# Antibody variants against a Flavobacteriaceae GIY-YIG domain protein

A tyrosine projecting from a helix was the centrepiece of this site on a GIY-YIG domain-containing protein from Flavobacteriaceae. All three heavy-chain binding loops of the starting antibody Fv gathered around it. Every structure here was predicted, and effects on binding were computed from those models rather than measured.

Target sequence: MNFTTYIIYSKTLNRYYVGSTENIDTRLLRHNNGNGSTYTKKANDWVLKWQRDFKTRLEAVSFELLIKRKKSRKYIEYLISTGIQE

Starting design: VH: EVQLVQSGAEVKKPGASVKVSCKASGYISTNSDAHWVRQAPGQGLEWIGGIFSLIDEIKYRQKFQGRVTMTADTSTSTVYMELSSLRSEDTAVYYCARGLSDDSNPLRLLIKFVWGQGTLVTVSS VL: DVQVTQSPSSLSASVGDRVTITCRSSQSFRNGNGKYLLSWYLHKPGKAPQLLIYEVSNRASGVPDRFSGSGSGTDFTLTISSLQPEDFATYYCMQIYGMTYTFGQGTKVEIK

Computed backbone of the complex, before any changes:
């Protein structure tokens, strides 16, 4: 079972959102159907920009928090540039 | 102006280890990535691994996994590469390279480098 | 790990010739912005490698317009439209995939 840290982007809001999940496909659908967080409910055009899989939930949540603590759009854009983990 | 100065040439026996240093003289961002690339005689460039300071990650090319360790000392602006269990095919010039710090373009941190002068490591019995 | 293969390994050419170097990767890869992280470098003995092309087709600052890049998927090309005396060097493509940097084996361009 993989746990995923991810970054999504809304062109409408020109905003990134960072989260973690056990199922990225289901989570992205929820974000775009208005069933996501208070923040992500503001748009329905969220696109996956970056993800990284981990073997444990703790690792995925820890990396999510690392990204969030940077409070830096440049850091998020750096991660996106490094590439989609395939 | 940033310059990268590497430690001097080394001669080693098979089975030994070598540790090469690379010191930045001048300003370098703490967010700058550091890489090690080698070139064996008559061969092309070979990436060994890198320290990705922005994300606190170190990545090695798979063939070096288990034999290489890269470290950084931010207080001296120095990065190190240690390669163990040396073989004759490890004879090469070892280069450090560091991404140019540019907060306006994240891509430049990944692809545009300042390079050290190189360190010849010779492994012979 | 990704394998990156250049063709040819070497070539001989005259000043003024059009030169084409190809690069093939074992892995098609685009980052979150849909870009291929495929770059071309020029390397002369005793000099640092010089970035020529990034993201397949973008010329780095100060690089003459005789250098161009193209390609998609797994196949990429560097073209020098009219070879100059300073262009005799070894050329490398390099792909970033999974934060791993993979150089091609190099293409040595020699004077004929």
């Amino acid at each position: 079972m993989n746990f995923t840290t991810y970054i999504i982007y809304s062109k409408t809001l020109n905003r990134y959102y960072v989260g973690s999940t056990e199922n990225i496909d289901t989570r992205l659908l929820r974000h775009n159907n208005g069933n996501g967080s208070t923040y992500t409910k503001k748009a329905n055009d969220w696109v996956l920009k970056w993800q990284r899989d981990f073997k444990t939930r703790l690792e995925a949540v820890s990396f999510e928090l690392l990204i969030k603590r940077k409070k830096s759009r440049k850091y998020i854009e750096y991660l996106i540039s490094t590439g989609i983990q395939e | 102006e940033v310059q990268l100065v590497q430690s001097g040439a080394e001669v080693k026996k098979p089975g030994a280890s070598v540790k090469v240093s690379c010191k930045a003289s001048g300003y370098i961002s703490t967010n700058s990535d550091a890489h090690w690339v080698r070139q064996a005689p008559g061969q092309g460039l070979e990436w060994i691994g890198g320290i990705f300071s922005l994300i606190d990650e170190i990545k090695y090319r798979q063939k070096f996994q288990g034999r290489v360790t890269m470290t950084a000392d931010t207080s001296t602006s120095t990065v190190y590469m240690e390669l163990s269990s040396l073989r004759s095919e490890d004879t090469a010039v070892y280069y450090c390279a560091r991404g140019l710090s540019d907060d306006s373009n994240p891509l430049r941190l990944l692809i545009k480098f300042v390079w050290g002068q190189g360190t010849l490591v010779t492994v012979s019995s | 790990d990704v394998q990156v293969t250049q063709s040819p390994s070497s070539l001989s050419a005259s000043v003024g010739d059009r030169v084409t170097i190809t690069c093939r990767s074992s892995q098609s890869f685009r980052n979150g912005n849909g870009k291929y992280l495929l770059s071309w470098y020029l390397h002369k003995p005793g000099k640092a490698p010089q970035l020529l092309i990034y993201e397949v087709s973008n010329r780095a600052s100060g690089v003459p317009d005789r250098f161009s890049g193209s390609g998609s998927g797994t196949d990429f090309t560097l073209t020098i439209s009219s070879l100059q005396p300073e262009d005799f060097a070894t050329y490398y493509c390099m792909q970033i995939y999974g934060m791993t940097y993979t150089f091609g084996q190099g293409t040595k361009v020699e004077i004929k």

HC and LC mark the antibody's heavy and light chains, each numbered sequentially rather than by an antibody scheme. Residues without a prefix belong to the target. At the start, the HC surrounded that tyrosine, Y78, while the LC met K49 and the stretch from I80 to I84, where the helix gives way to a loop.

## HC I111R

HC I111R left predicted binding about the same and was not kept. Neither isoleucine nor arginine at this CDR-H3 position made lasting contact with the target. Contacts shifted elsewhere, including a new salt bridge from HC D102 to K74, without net benefit.

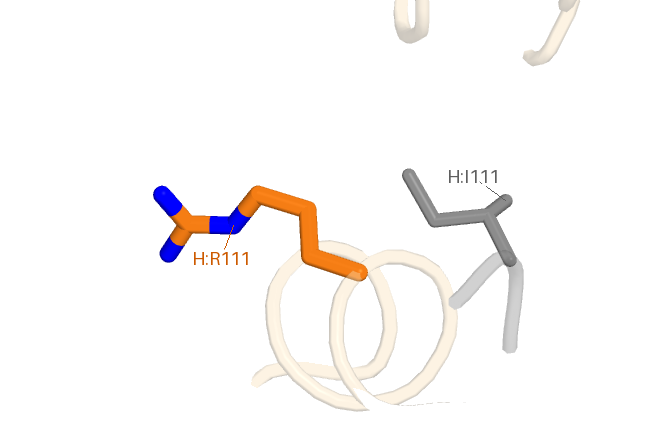
HC I111R, with the old binder overlaid on the new pose and no target residue near enough to draw, in the close-up colours of gray for old, orange for new and blue for target. Here and below, any dashes link polar atoms that lie close in one sampled model; the description keeps to bonds found in a majority of the models.

## HC I55W + HC P106M

The variant HC I55W + HC P106M scored below the starting design and was dropped. In CDR-H2, isoleucine had rested against Y75, Y78 and L79. Tryptophan gave up Y75, added W50, R52, F63, T82 and I84, and hydrogen-bonded to Y78. In CDR-H3, methionine added K74 to proline's contacts with E77 and Y78. The wider footprint did not explain the decline, and either change could have caused it.

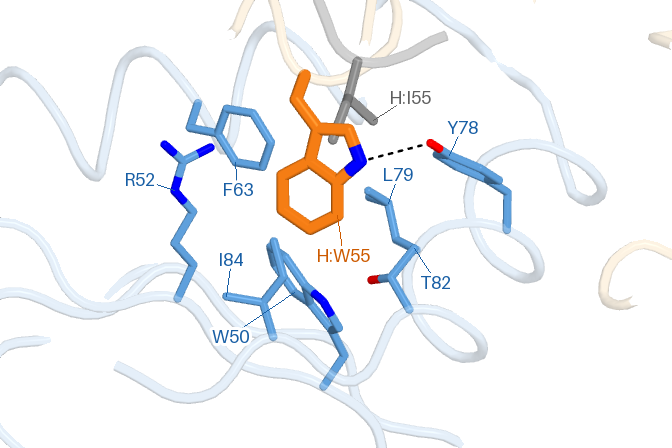
HC I55W among target residues W50, R52, F63, Y78, L79, T82 and I84.

## HC N31D + HC S101D

HC N31D + HC S101D was expected to enhance affinity and became the best design so far. The original residues, in CDR-H1 and CDR-H3 respectively, had no consistent target partner, whereas both aspartates formed salt bridges with K74. Placing negative charge around this helical lysine probably accounted for the gain, though neither change was tested alone.

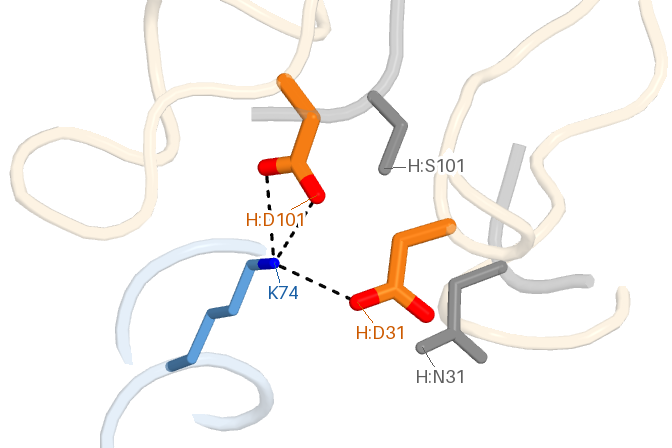
HC N31D and HC S101D with target residue K74.

## LC N33F

With LC N33F, the modelled interface improved, and the change was carried forward. This CDR-L1 asparagine had hydrogen-bonded to K49 on a strand. Phenylalanine instead lay against E77, I80 and S81 on the helix, and HC L107 also came into contact with E77. Covering that surface with a broad nonpolar ring was apparently worth more than the hydrogen bond.

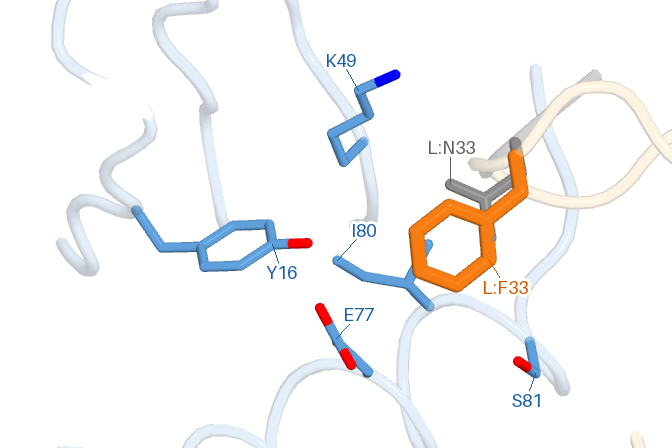
LC N33F with target residues Y16, K49, E77, I80 and S81.

## HC L107S + LC F29T

The predicted effect of HC L107S + LC F29T was positive, so both changes joined the best design so far. In CDR-H3, leucine had touched E77, while serine only grazed S81. In CDR-L1, phenylalanine had covered G83 and I84, while threonine held no regular contact. These losses did not account for the improvement, which could be credited only to the pair.

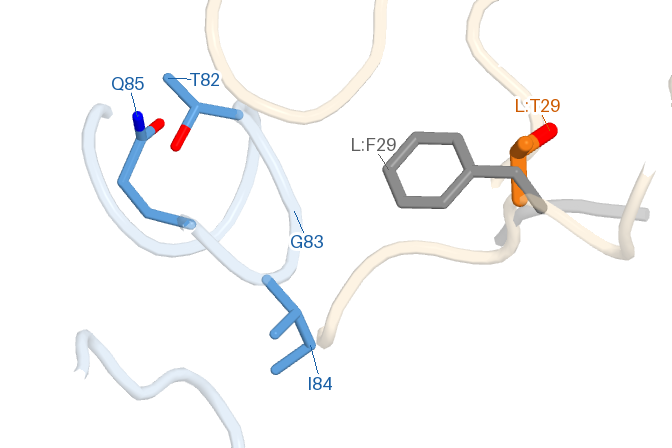
LC F29T beside target residues T82, G83, I84 and Q85.

## HC L54K + LC F33I

HC L54K + LC F33I scored far below the best design so far and was rejected. The CDR-H2 leucine had lain against K74, Y75 and Y78, whereas lysine touched Y78 and made a backbone hydrogen bond to Y75. Both aspartate bridges to K74 disappeared, perhaps because the added positive charge disturbed that cluster.

In CDR-L1, isoleucine retained E77 and I80 but lost the ring's contact with S81. LC Y97 also stopped resting against I84. New contacts from LC L37 to S81 and LC M99 to the T82 backbone did not compensate.

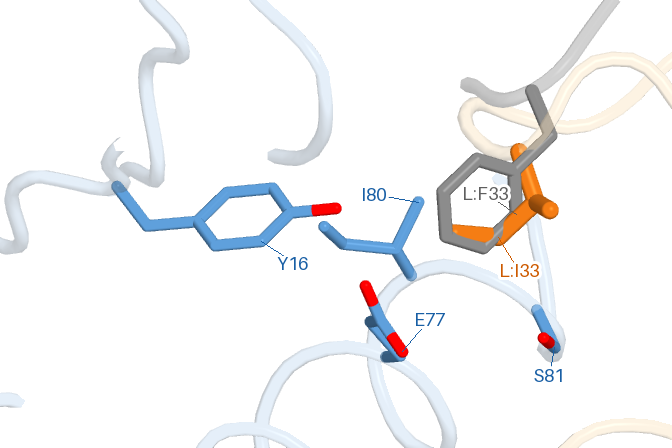
LC F33I with target residues Y16, E77, I80 and S81.

## HC P106M + LC N31S

With HC P106M + LC N31S, the modelled interface deteriorated sharply, and neither change was kept. Methionine added E77 to proline's contacts, by then K74 and Y78. The CDR-L1 asparagine had nestled against S81 and hydrogen-bonded to its backbone, but the shorter serine only brushed I80, S81, G83 and Q85. Losing that bond was a plausible cause, although the methionine may have contributed.

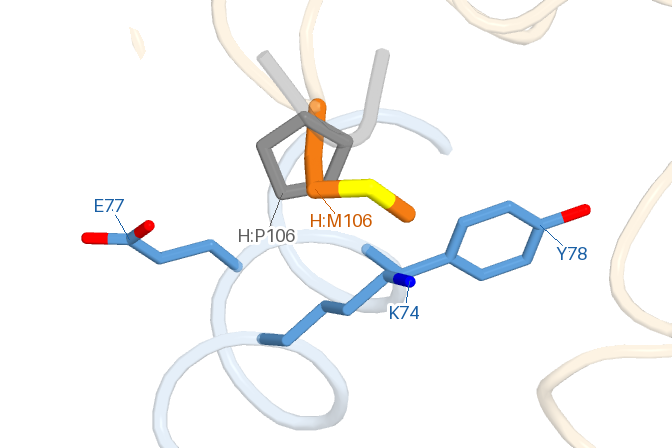
HC P106M with target residues K74, E77 and Y78.

## HC L109V + LC Y97M

HC L109V + LC Y97M was expected to reduce affinity and was set aside. The smaller valine in CDR-H3 still touched Y78. In CDR-L3, tyrosine had contacted G83 and I84 and hydrogen-bonded to the I84 backbone, while methionine kept only the nonpolar contact with I84. The bridge from HC D31 to K74 also vanished, so several losses may have added up.

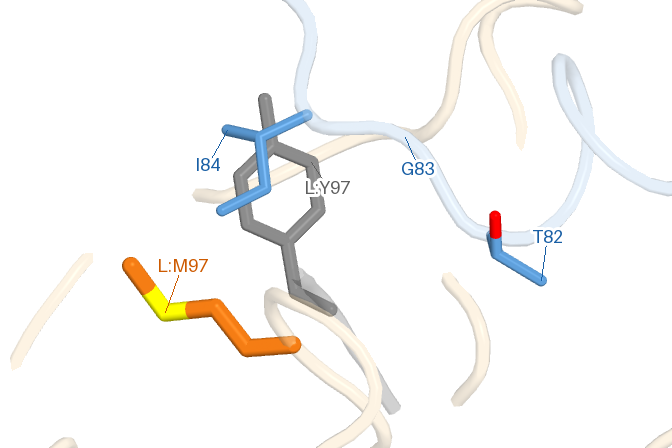
LC Y97M with target residues T82, G83 and I84.

## HC I55V

HC I55V scored about level with the best design so far and was not adopted. Valine preserved the contacts with Y75, Y78 and L79, suggesting that isoleucine's extra carbon contributed little.

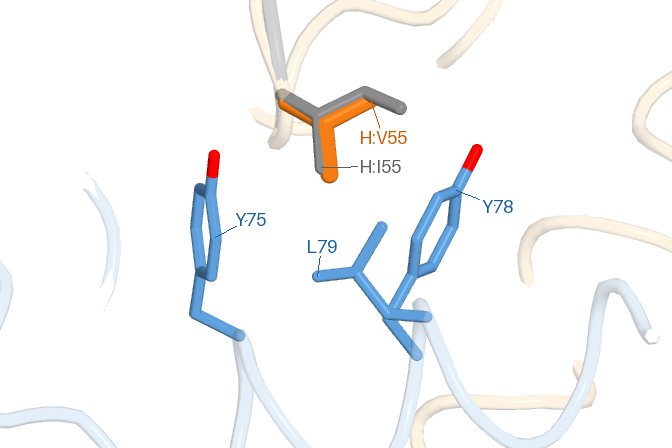
HC I55V with target residues Y75, Y78 and L79.

## LC N31I

For LC N31I, the predicted effect was strongly negative, and asparagine stayed. The variant could not be placed reliably on the target, so its contacts were unknown. Isoleucine's side chain cannot hydrogen-bond to the S81 backbone, and this single change supported the inference that the amide mattered.

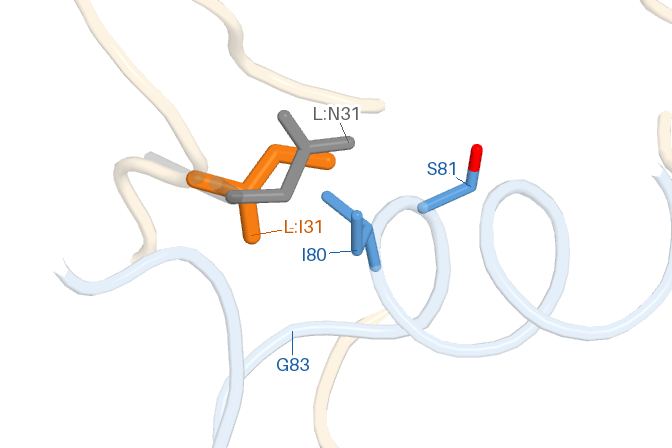
LC N31I overlaid on the earlier design's pose, with target residues I80, S81 and G83.

## LC G32S

LC G32S was expected to reduce affinity and was discarded. This CDR-L1 glycine had hydrogen-bonded through its backbone to K49. Serine instead touched I80 and G83 and bonded to the backbones of G83 and I84. Glycine may have allowed a loop shape that suited the site better than these new bonds did.

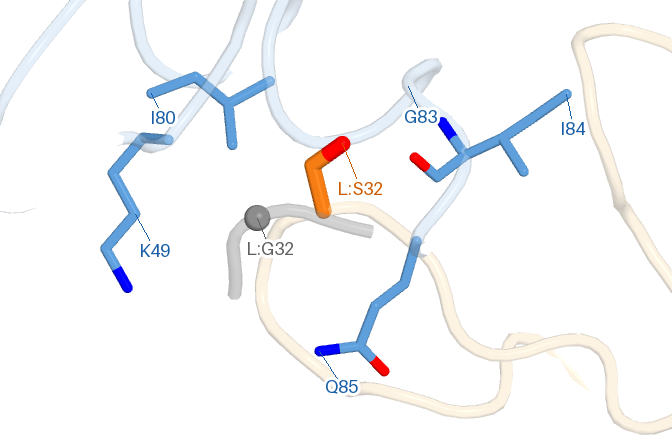
LC G32S with target residues K49, I80, G83, I84 and Q85.

## HC E57G + LC G98Q

Under HC E57G + LC G98Q, the modelled interface deteriorated, and the pair was dropped. Removing the CDR-H2 glutamate eliminated its salt bridge to R52 on a strand. In CDR-L3, glutamine kept glycine's backbone bond to T82 and added a bond to the I84 backbone, but LC Y97 no longer lay against I84. Either loss could have outweighed the new bond.

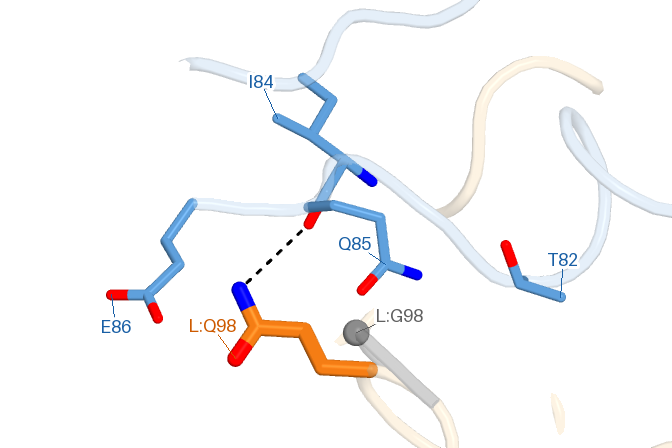
LC G98Q with target residues T82, I84, Q85 and E86.

## HC L109I

The predicted effect of HC L109I was neutral, and leucine was retained. Both isomers sat against Y78, suggesting that this CDR-H3 position tolerated different branching in a nonpolar side chain of the same size.

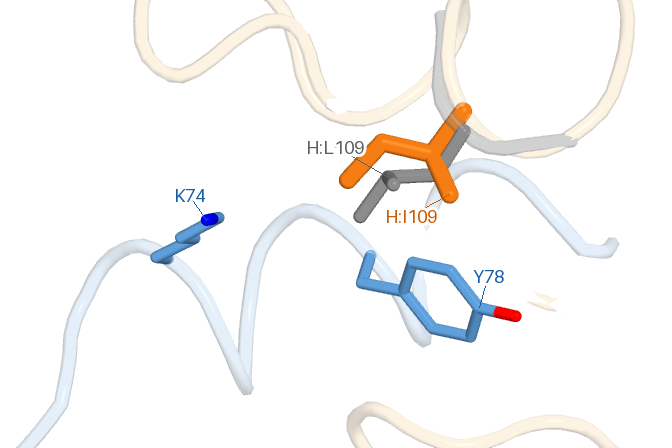
HC L109I with target residues K74 and Y78.

## LC R30L + LC M99L

LC R30L + LC M99L left expected affinity essentially unchanged and was not carried forward. Neither arginine nor leucine engaged the target consistently from the CDR-L1 position. In CDR-L3, leucine took over methionine's contact with T82. LC Y97 again stopped resting against I84, here without evident net cost.

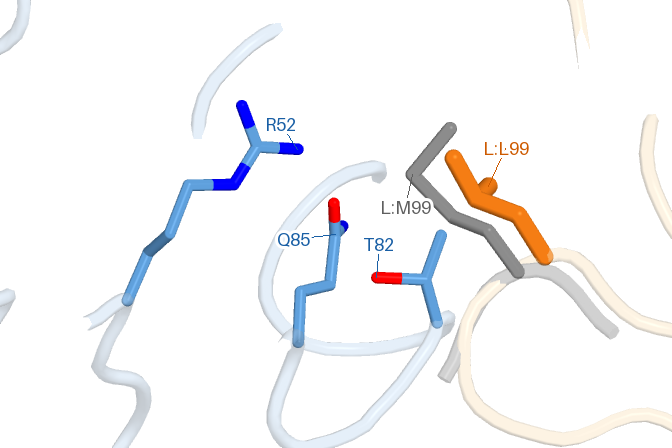
LC M99L with target residues R52, T82 and Q85.

## HC F52Y + LC N31Y

HC F52Y + LC N31Y scored far below the best design so far and was rejected. Beforehand, the CDR-H2 phenylalanine had only skimmed Y78, while the asparagine had bonded to the S81 backbone. The new complex was too uncertain to yield contacts. The other replacements of LC N31 made that change the likelier cause, without clearing HC F52Y.

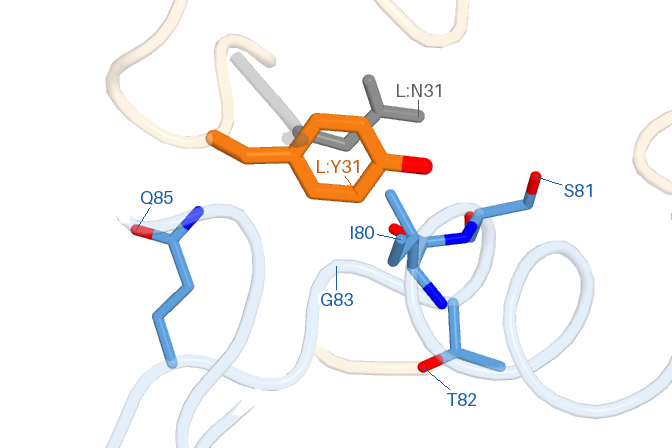
LC N31Y with target residues I80, S81, T82, G83 and Q85.

## The final design and what the target wants

The best design overall carried HC N31D + HC S101D + HC L107S + LC F29T + LC N33F. It scored far above the start, and its interface was predicted with confidence.

Final design: VH: EVQLVQSGAEVKKPGASVKVSCKASGYISTDSDAHWVRQAPGQGLEWIGGIFSLIDEIKYRQKFQGRVTMTADTSTSTVYMELSSLRSEDTAVYYCARGLDDDSNPSRLLIKFVWGQGTLVTVSS VL: DVQVTQSPSSLSASVGDRVTITCRSSQSTRNGFGKYLLSWYLHKPGKAPQLLIYEVSNRASGVPDRFSGSGSGTDFTLTISSLQPEDFATYYCMQIYGMTYTFGQGTKVEIK

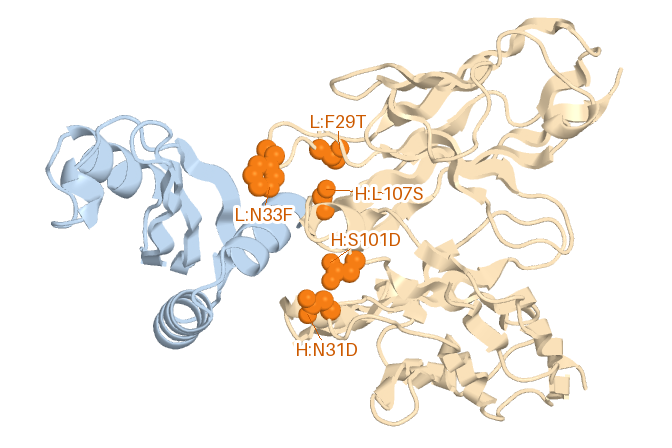
The whole final complex, with the target pale blue, the binder pale orange and side chains that differ from the start as orange spheres.

On the HC, the predictions favored a nonpolar surround for Y78, built from HC L54, HC I55, HC P106, HC L109 and HC L110, with a hydrogen bond from HC D33. Conservative changes such as HC I55V and HC L109I were tolerated. Acidic side chains suited the flanking charges, with HC D31 and HC D101 facing K74 and HC E57 facing R52.

On the LC, they favored asparagine at position 31 for the S81 backbone, glycine at 32, and an aromatic ring at 33 against E77, I80 and S81. LC Y97, the LC G98 backbone and a nonpolar side chain at LC position 99 covered T82 through I84.

The predictions argued most strongly against replacing LC N31, and also against serine in place of LC G32. Positive charge near K74, greater bulk at HC positions 55 and 106, and removal of HC E57 or LC Y97 looked unfavorable too, though that evidence came only from paired changes. A larger set of contacts was not, by itself, a guide to better predicted binding.